# Mutating a minibinder against a lactococcin 972 family bacteriocin

The binder covered a surface built mostly of β-strands on its target, a bacterial protein of the lactococcin 972 bacteriocin family. Aromatic side chains lay among small and polar ones there, bordered by a glycine-containing loop and the C-terminal histidine. All structures and binding effects described here were computed, and none was measured.

Target sequence: MKKKFVSSCIASTILFGTLLGVTYKAEAATVHVAGGVWSHGIGKHYVWSYYSHNKRNHGSTAVGKYSSFSGVARPGVQSKASAPKAWGGNKTFYSLH

Starting binder, 63 residues: PENMSFQESSSPEMKKAFKKLAKFFEKHGLKGDSRKWPKKDQKEFEKIVDEIDKIYEKEQAAA

The binder's short strand paired with the target backbone at Asn90 and Thr92. Its two helices lay against the surface around target Phe93, and the loop between them hydrogen-bonded to target Ser67 and Phe69. Each round made one mutation in the template, meaning the best design up to that point, and was judged against it.

## 1. L21W

L21W came out far behind in the prediction. Binder Leu21, in the first helix, had rested on target Phe93. Tryptophan also reached target Thr61, but the binder shifted and lost contacts, including that of its Phe18 with target Tyr94. The indole was probably too bulky.

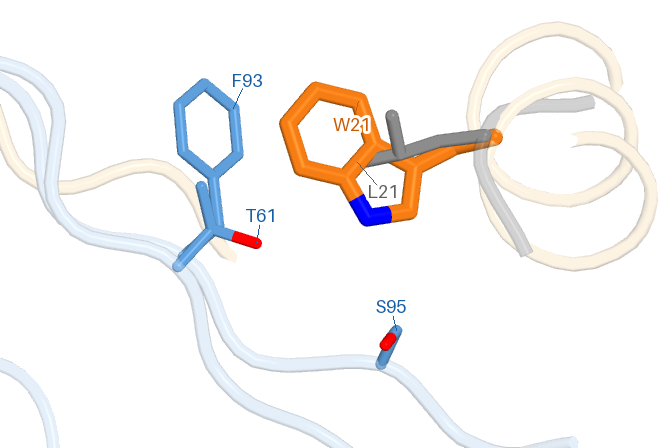
L21W is shown with the old side chain in gray, the new one in orange, and target Thr61, Phe93 and Ser95 in blue. Each close-up shows one of several predicted models, with close polar atoms joined by dashes; the discussion ignores those that don't recur across predictions.

## 2. L30F

L30F was predicted to be harmless but offered no gain, and the template stood. Both side chains at this loop position only grazed target Phe69 and Gly71. Binder Lys31 gained contact with target Gly71, while binder Phe45 lost target Val63.

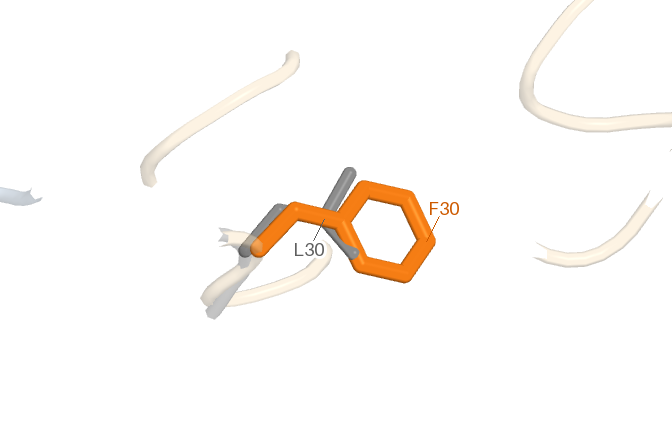
L30F is shown with no target residue near enough to draw.

## 3. F45A

With F45A, predicted affinity fell sharply. From the second helix, binder Phe45 had spanned target Thr61, Val63 and Ser67. Alanine met target Phe69 instead, in an altered pose that parted binder Leu21 from target Phe93. A methyl group apparently could not replace a ring over those small residues.

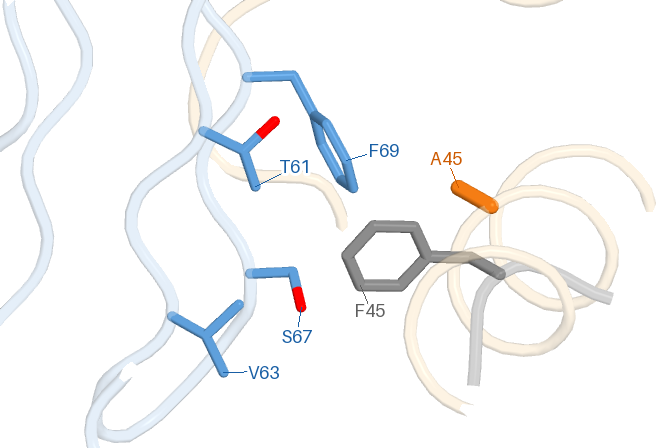
F45A is shown beside target Thr61, Val63, Ser67 and Phe69.

## 4. A63Y

A63Y came out about level in the prediction and was not kept. The binder's last residue had no lasting target contact as either alanine or tyrosine. New contacts elsewhere, from binder Lys31 to target Gly71 and binder Tyr56 to target Val6, brought no evident benefit.

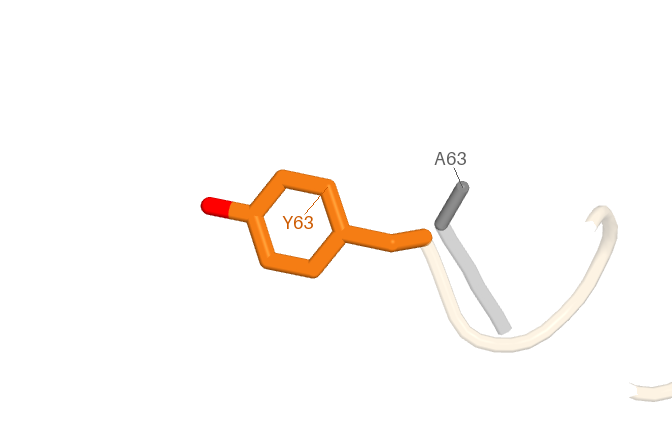
A63Y is shown with the old binder laid onto the new pose and no target residue within drawing range.

## 5. P1A

P1A left predicted affinity essentially unchanged, and proline stayed. Alanine gave up the ring's packing against target Gly88 and Gly89 but kept the backbone hydrogen bond to Gly89, suggesting that the binder's first side chain contributed little.

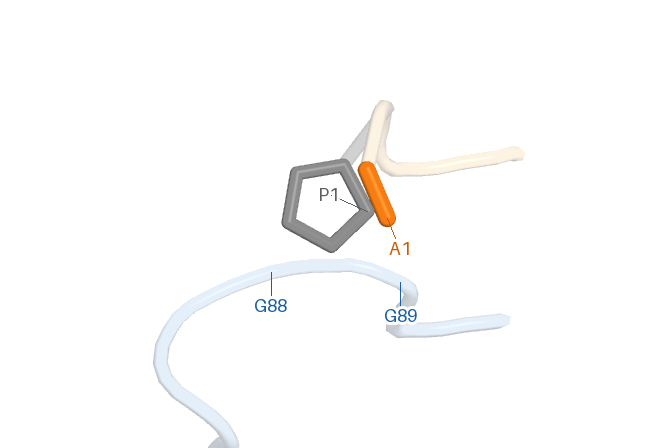
P1A is shown next to target Gly88 and Gly89.

## 6. A22L

A22L was predicted to be very harmful. Binder Ala22, in the first helix, had touched target His97 and hydrogen-bonded to it through the backbone. Leucine kept only the packing, and binder Glu8 and Phe18 lost, respectively, a hydrogen bond and packing with target Tyr94. The larger side chain may have kept the helix from seating closely.

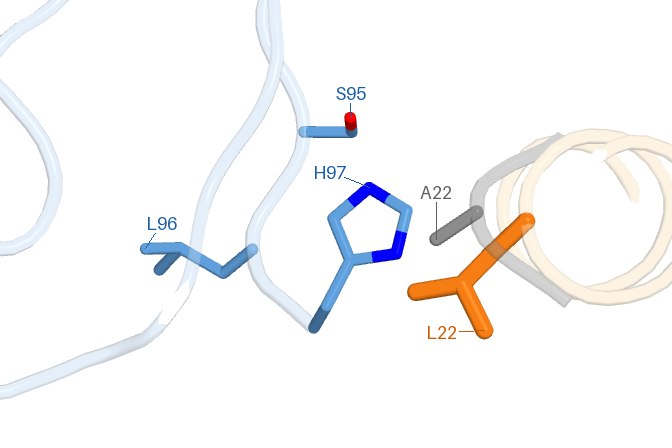
A22L is shown with target Ser95, Leu96 and His97.

## 7. Y56R

Y56R came out ahead in the prediction and entered the template. Binder Tyr56, in the second helix, had only brushed target Phe5, and arginine found no steady partner in this model. The pose changed, but the contacts did not explain the gain.

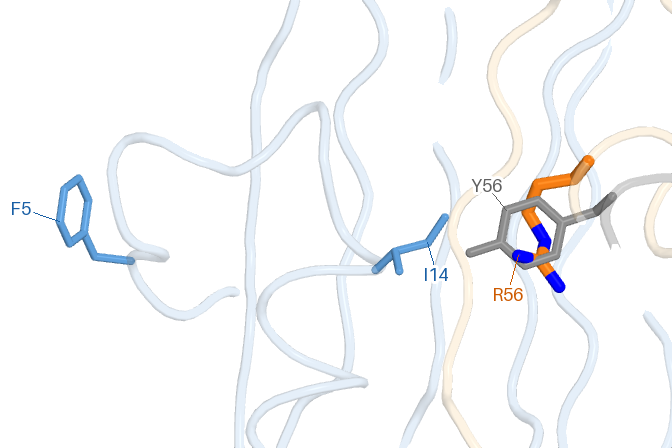
Y56R is shown with target Phe5 and Ile14.

## 8. F6E

F6E was inferior to the new template by the score. In the binder's strand, Phe6 had lain against target Lys91 and Phe93 and paired with the backbone of target Thr92. Glutamate merely skimmed target Ile10, the binder moved, and its N-terminus lost hydrogen bonds to target Gly89. A salt bridge from binder Asp53 to target Lys91 did not compensate. A carboxylate probably suited the ring's nonpolar seat poorly.

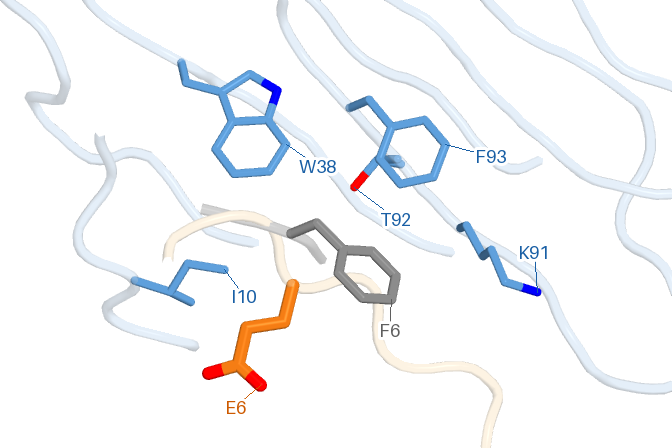
F6E is shown among target Ile10, Trp38, Lys91, Thr92 and Phe93.

## 9. Q7M

Predicted affinity held about steady with Q7M, which was not adopted. Binder Gln7, just past the strand, had contacted target Val33, Trp38 and Tyr94. Methionine added target Ser8 and Val31, and binder Ser5 gained hydrogen bonds to target His40 and Thr92 while losing its packing with His40. Broader contact thus gave no net advantage.

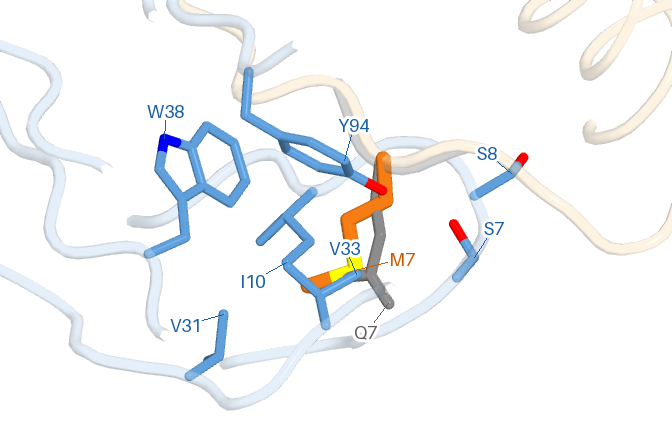
Q7M is shown with target Ser7, Ser8, Ile10, Val31, Val33, Trp38 and Tyr94.

## 10. M4E

M4E was far inferior by the score. Glutamate preserved this strand position's backbone hydrogen bonds with target Asn90 and Thr92, yet binder Pro1 and Asn3 lost theirs with target Gly89. Replacing a nonpolar side chain with a charged one may have unsettled the neighbouring N-terminus.

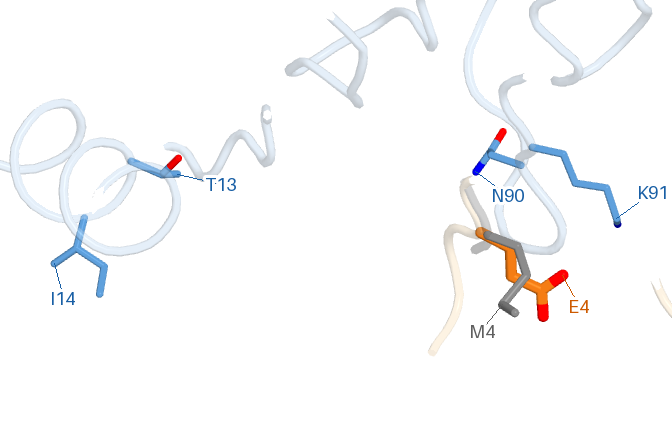
M4E is shown alongside target Thr13, Ile14, Asn90 and Lys91.

## 11. A22Y

Predicted affinity fell steeply with A22Y. Tyrosine spread over target Ser95, Leu96 and His97 but lacked alanine's backbone hydrogen bond to His97. Among other losses, binder Phe18 again left target Tyr94. As with leucine, the likely problem was too little room.

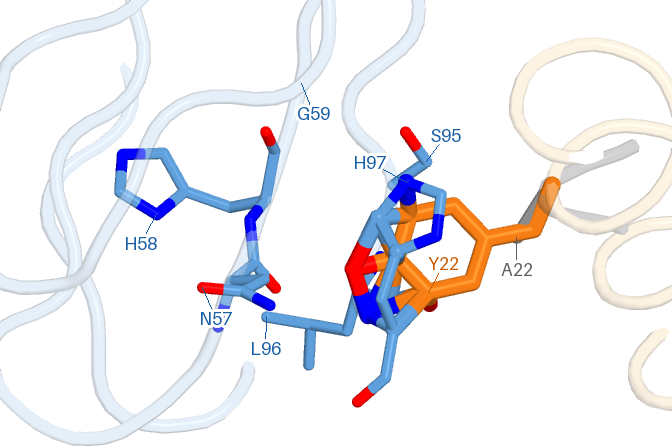
A22Y is shown with target Asn57, His58, Gly59, Ser95, Leu96 and His97.

## 12. F6S

F6S came out behind in the prediction. Serine retained none of the phenylalanine's contacts with target Lys91, Thr92 and Phe93. The binder repositioned, bringing its Met4 and Phe18 onto target Phe93 and losing bonds to target Gly89. Because a neutral residue also did poorly, loss of the ring seemed a better explanation than charge alone.

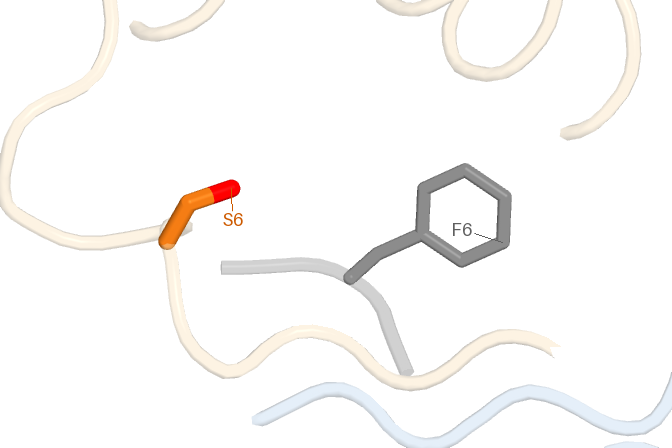
F6S is shown with the old binder overlaid on the new pose and no target residue close enough to include.

## 13. E2D

E2D was predicted to be neutral, leaving the template as it was. Both acidic residues in the binder's N-terminal loop made only glancing contact with target Gly89 and Asn90, so shortening the side chain presumably disturbed little.

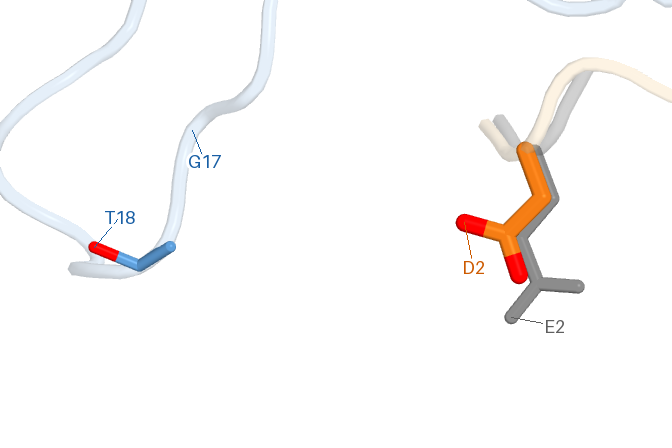
E2D is shown near target Gly17 and Thr18.

## 14. E8F

E8F was predicted to be harmful. Binder Glu8, in the loop after the strand, had formed a backbone hydrogen bond to target Tyr94. Phenylalanine traded this for packing against target Val33, Trp38 and Tyr94. The pose moved, and binder Pro1 and Asn3 lost their bonds to target Gly89, although binder Glu2 gained one. The new packing may have come at the expense of backbone alignment.

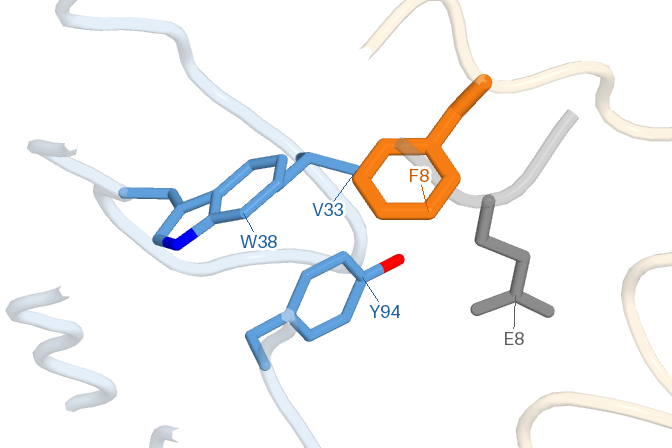
E8F is shown with target Val33, Trp38 and Tyr94, the old binder being laid onto the new pose.

## 15. V49F

The prediction put V49F far behind the template. Like valine, phenylalanine reached target Lys91 and Phe93 from the second helix. However, binder Leu21 lost target Phe93 and binder Phe45 lost target Thr61, suggesting that the ring crowded an already filled space.

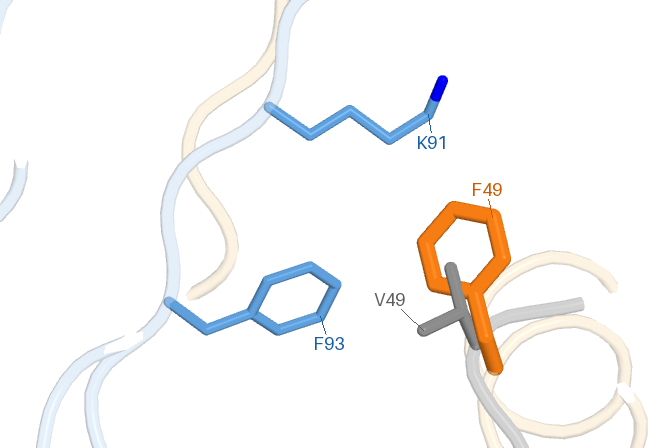
V49F is shown against target Lys91 and Phe93.

## 16. F18H

With F18H, predicted affinity fell. Binder Phe18, in the first helix, had leaned on target Tyr94, whereas histidine scarcely reached target Phe93. Binder Ala22 also lost its packing with target His97. The smaller, more polar ring was probably a poorer match for this aromatic patch.

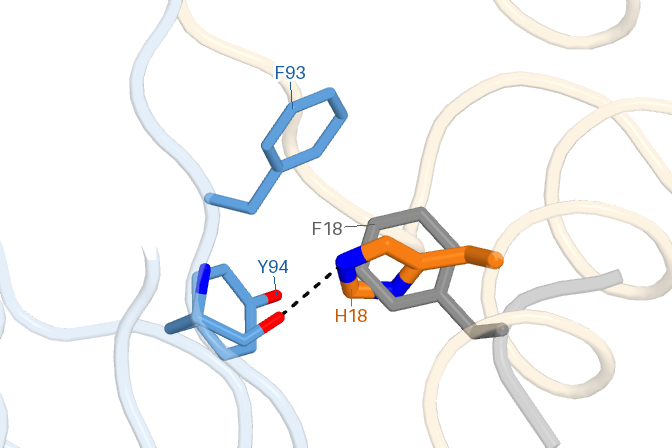
F18H is shown beside target Phe93 and Tyr94.

## 17. L30V

L30V was superior by the score and joined Y56R in the template. Leucine had lightly touched target Phe69 and Gly71, and valine grazed only Phe69. Nearby, binder Phe25 gained contact with target His97. The shorter loop residue may have let the first helix settle, though its own contacts did not account for the improvement.

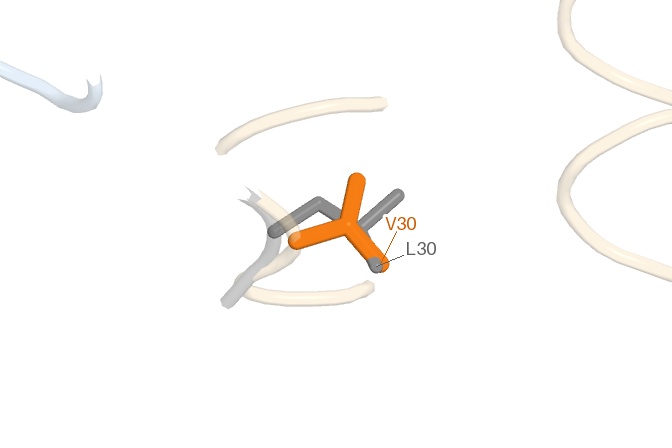
L30V is shown without target residues, none being close enough to draw.

## 18. F6R

F6R was predicted to be strongly harmful. In this template, binder Phe6 touched target Tyr24 as well as Lys91 and Phe93, and still paired with target Thr92. Arginine held no stable contact, the binder shifted, and its N-terminus lost bonds to target Gly89 and Asn90. The salt bridge from binder Asp53 to target Lys91 reappeared, but again seemed no substitute for the ring.

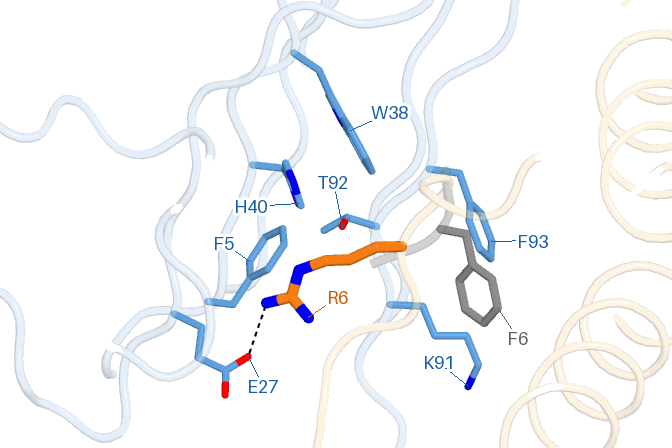
F6R is shown with target Phe5, Glu27, Trp38, His40, Lys91, Thr92 and Phe93.

## The final design

The best design carried Y56R and L30V and came out far ahead of the starting binder in the prediction.

Final sequence: PENMSFQESSSPEMKKAFKKLAKFFEKHGVKGDSRKWPKKDQKEFEKIVDEIDKIREKEQAAA

Its interface was modelled with confidence and retained the original backbone pairings. Target Tyr24 was now contacted by binder Met4, Ser5, Phe6, Met14, Arg56, Glu59 and Gln60, an arrangement that could not be assigned to either mutation alone.

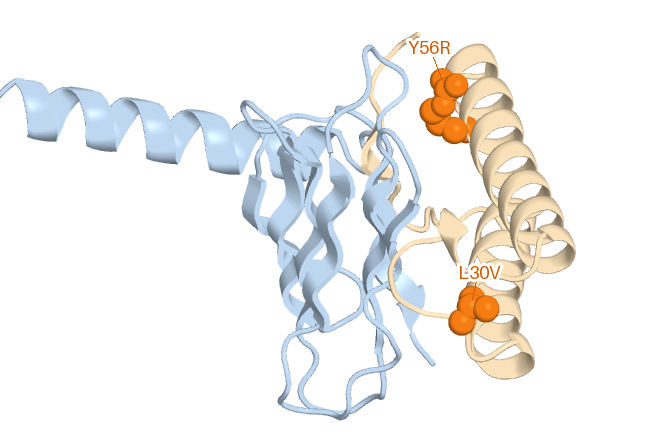
The whole final complex is shown with the target in pale blue, the binder in pale orange, and the side chains from L30V and Y56R as orange spheres.

## What this target wants from a binder

The predictions favored backbone pairing at two sites: binder residues 1 to 6 along target Gly89, Asn90 and Thr92, and binder Gly32 and Ser34, which were never varied, with target Phe69 and Ser67. They also favored nonpolar side chains of fitting size. Phenylalanine was preferred at binder position 6 against target Lys91 and Phe93, at 18 against target Tyr94, and at 45 over target Thr61, Val63 and Ser67. Binder Leu21 and Val49 beside target Phe93, and binder Ala22 beside target His97, did far better than bulkier replacements.

The gains came at the binder's margins, from valine at position 30 and arginine at 56, where the original residues had hardly met the target. By these predictions, a binder should avoid polar or charged residues at position 6, glutamate at 4, histidine at 18, alanine at 45, phenylalanine at 8, and extra bulk at 21, 22 or 49, even where the larger side chain touches more of the target.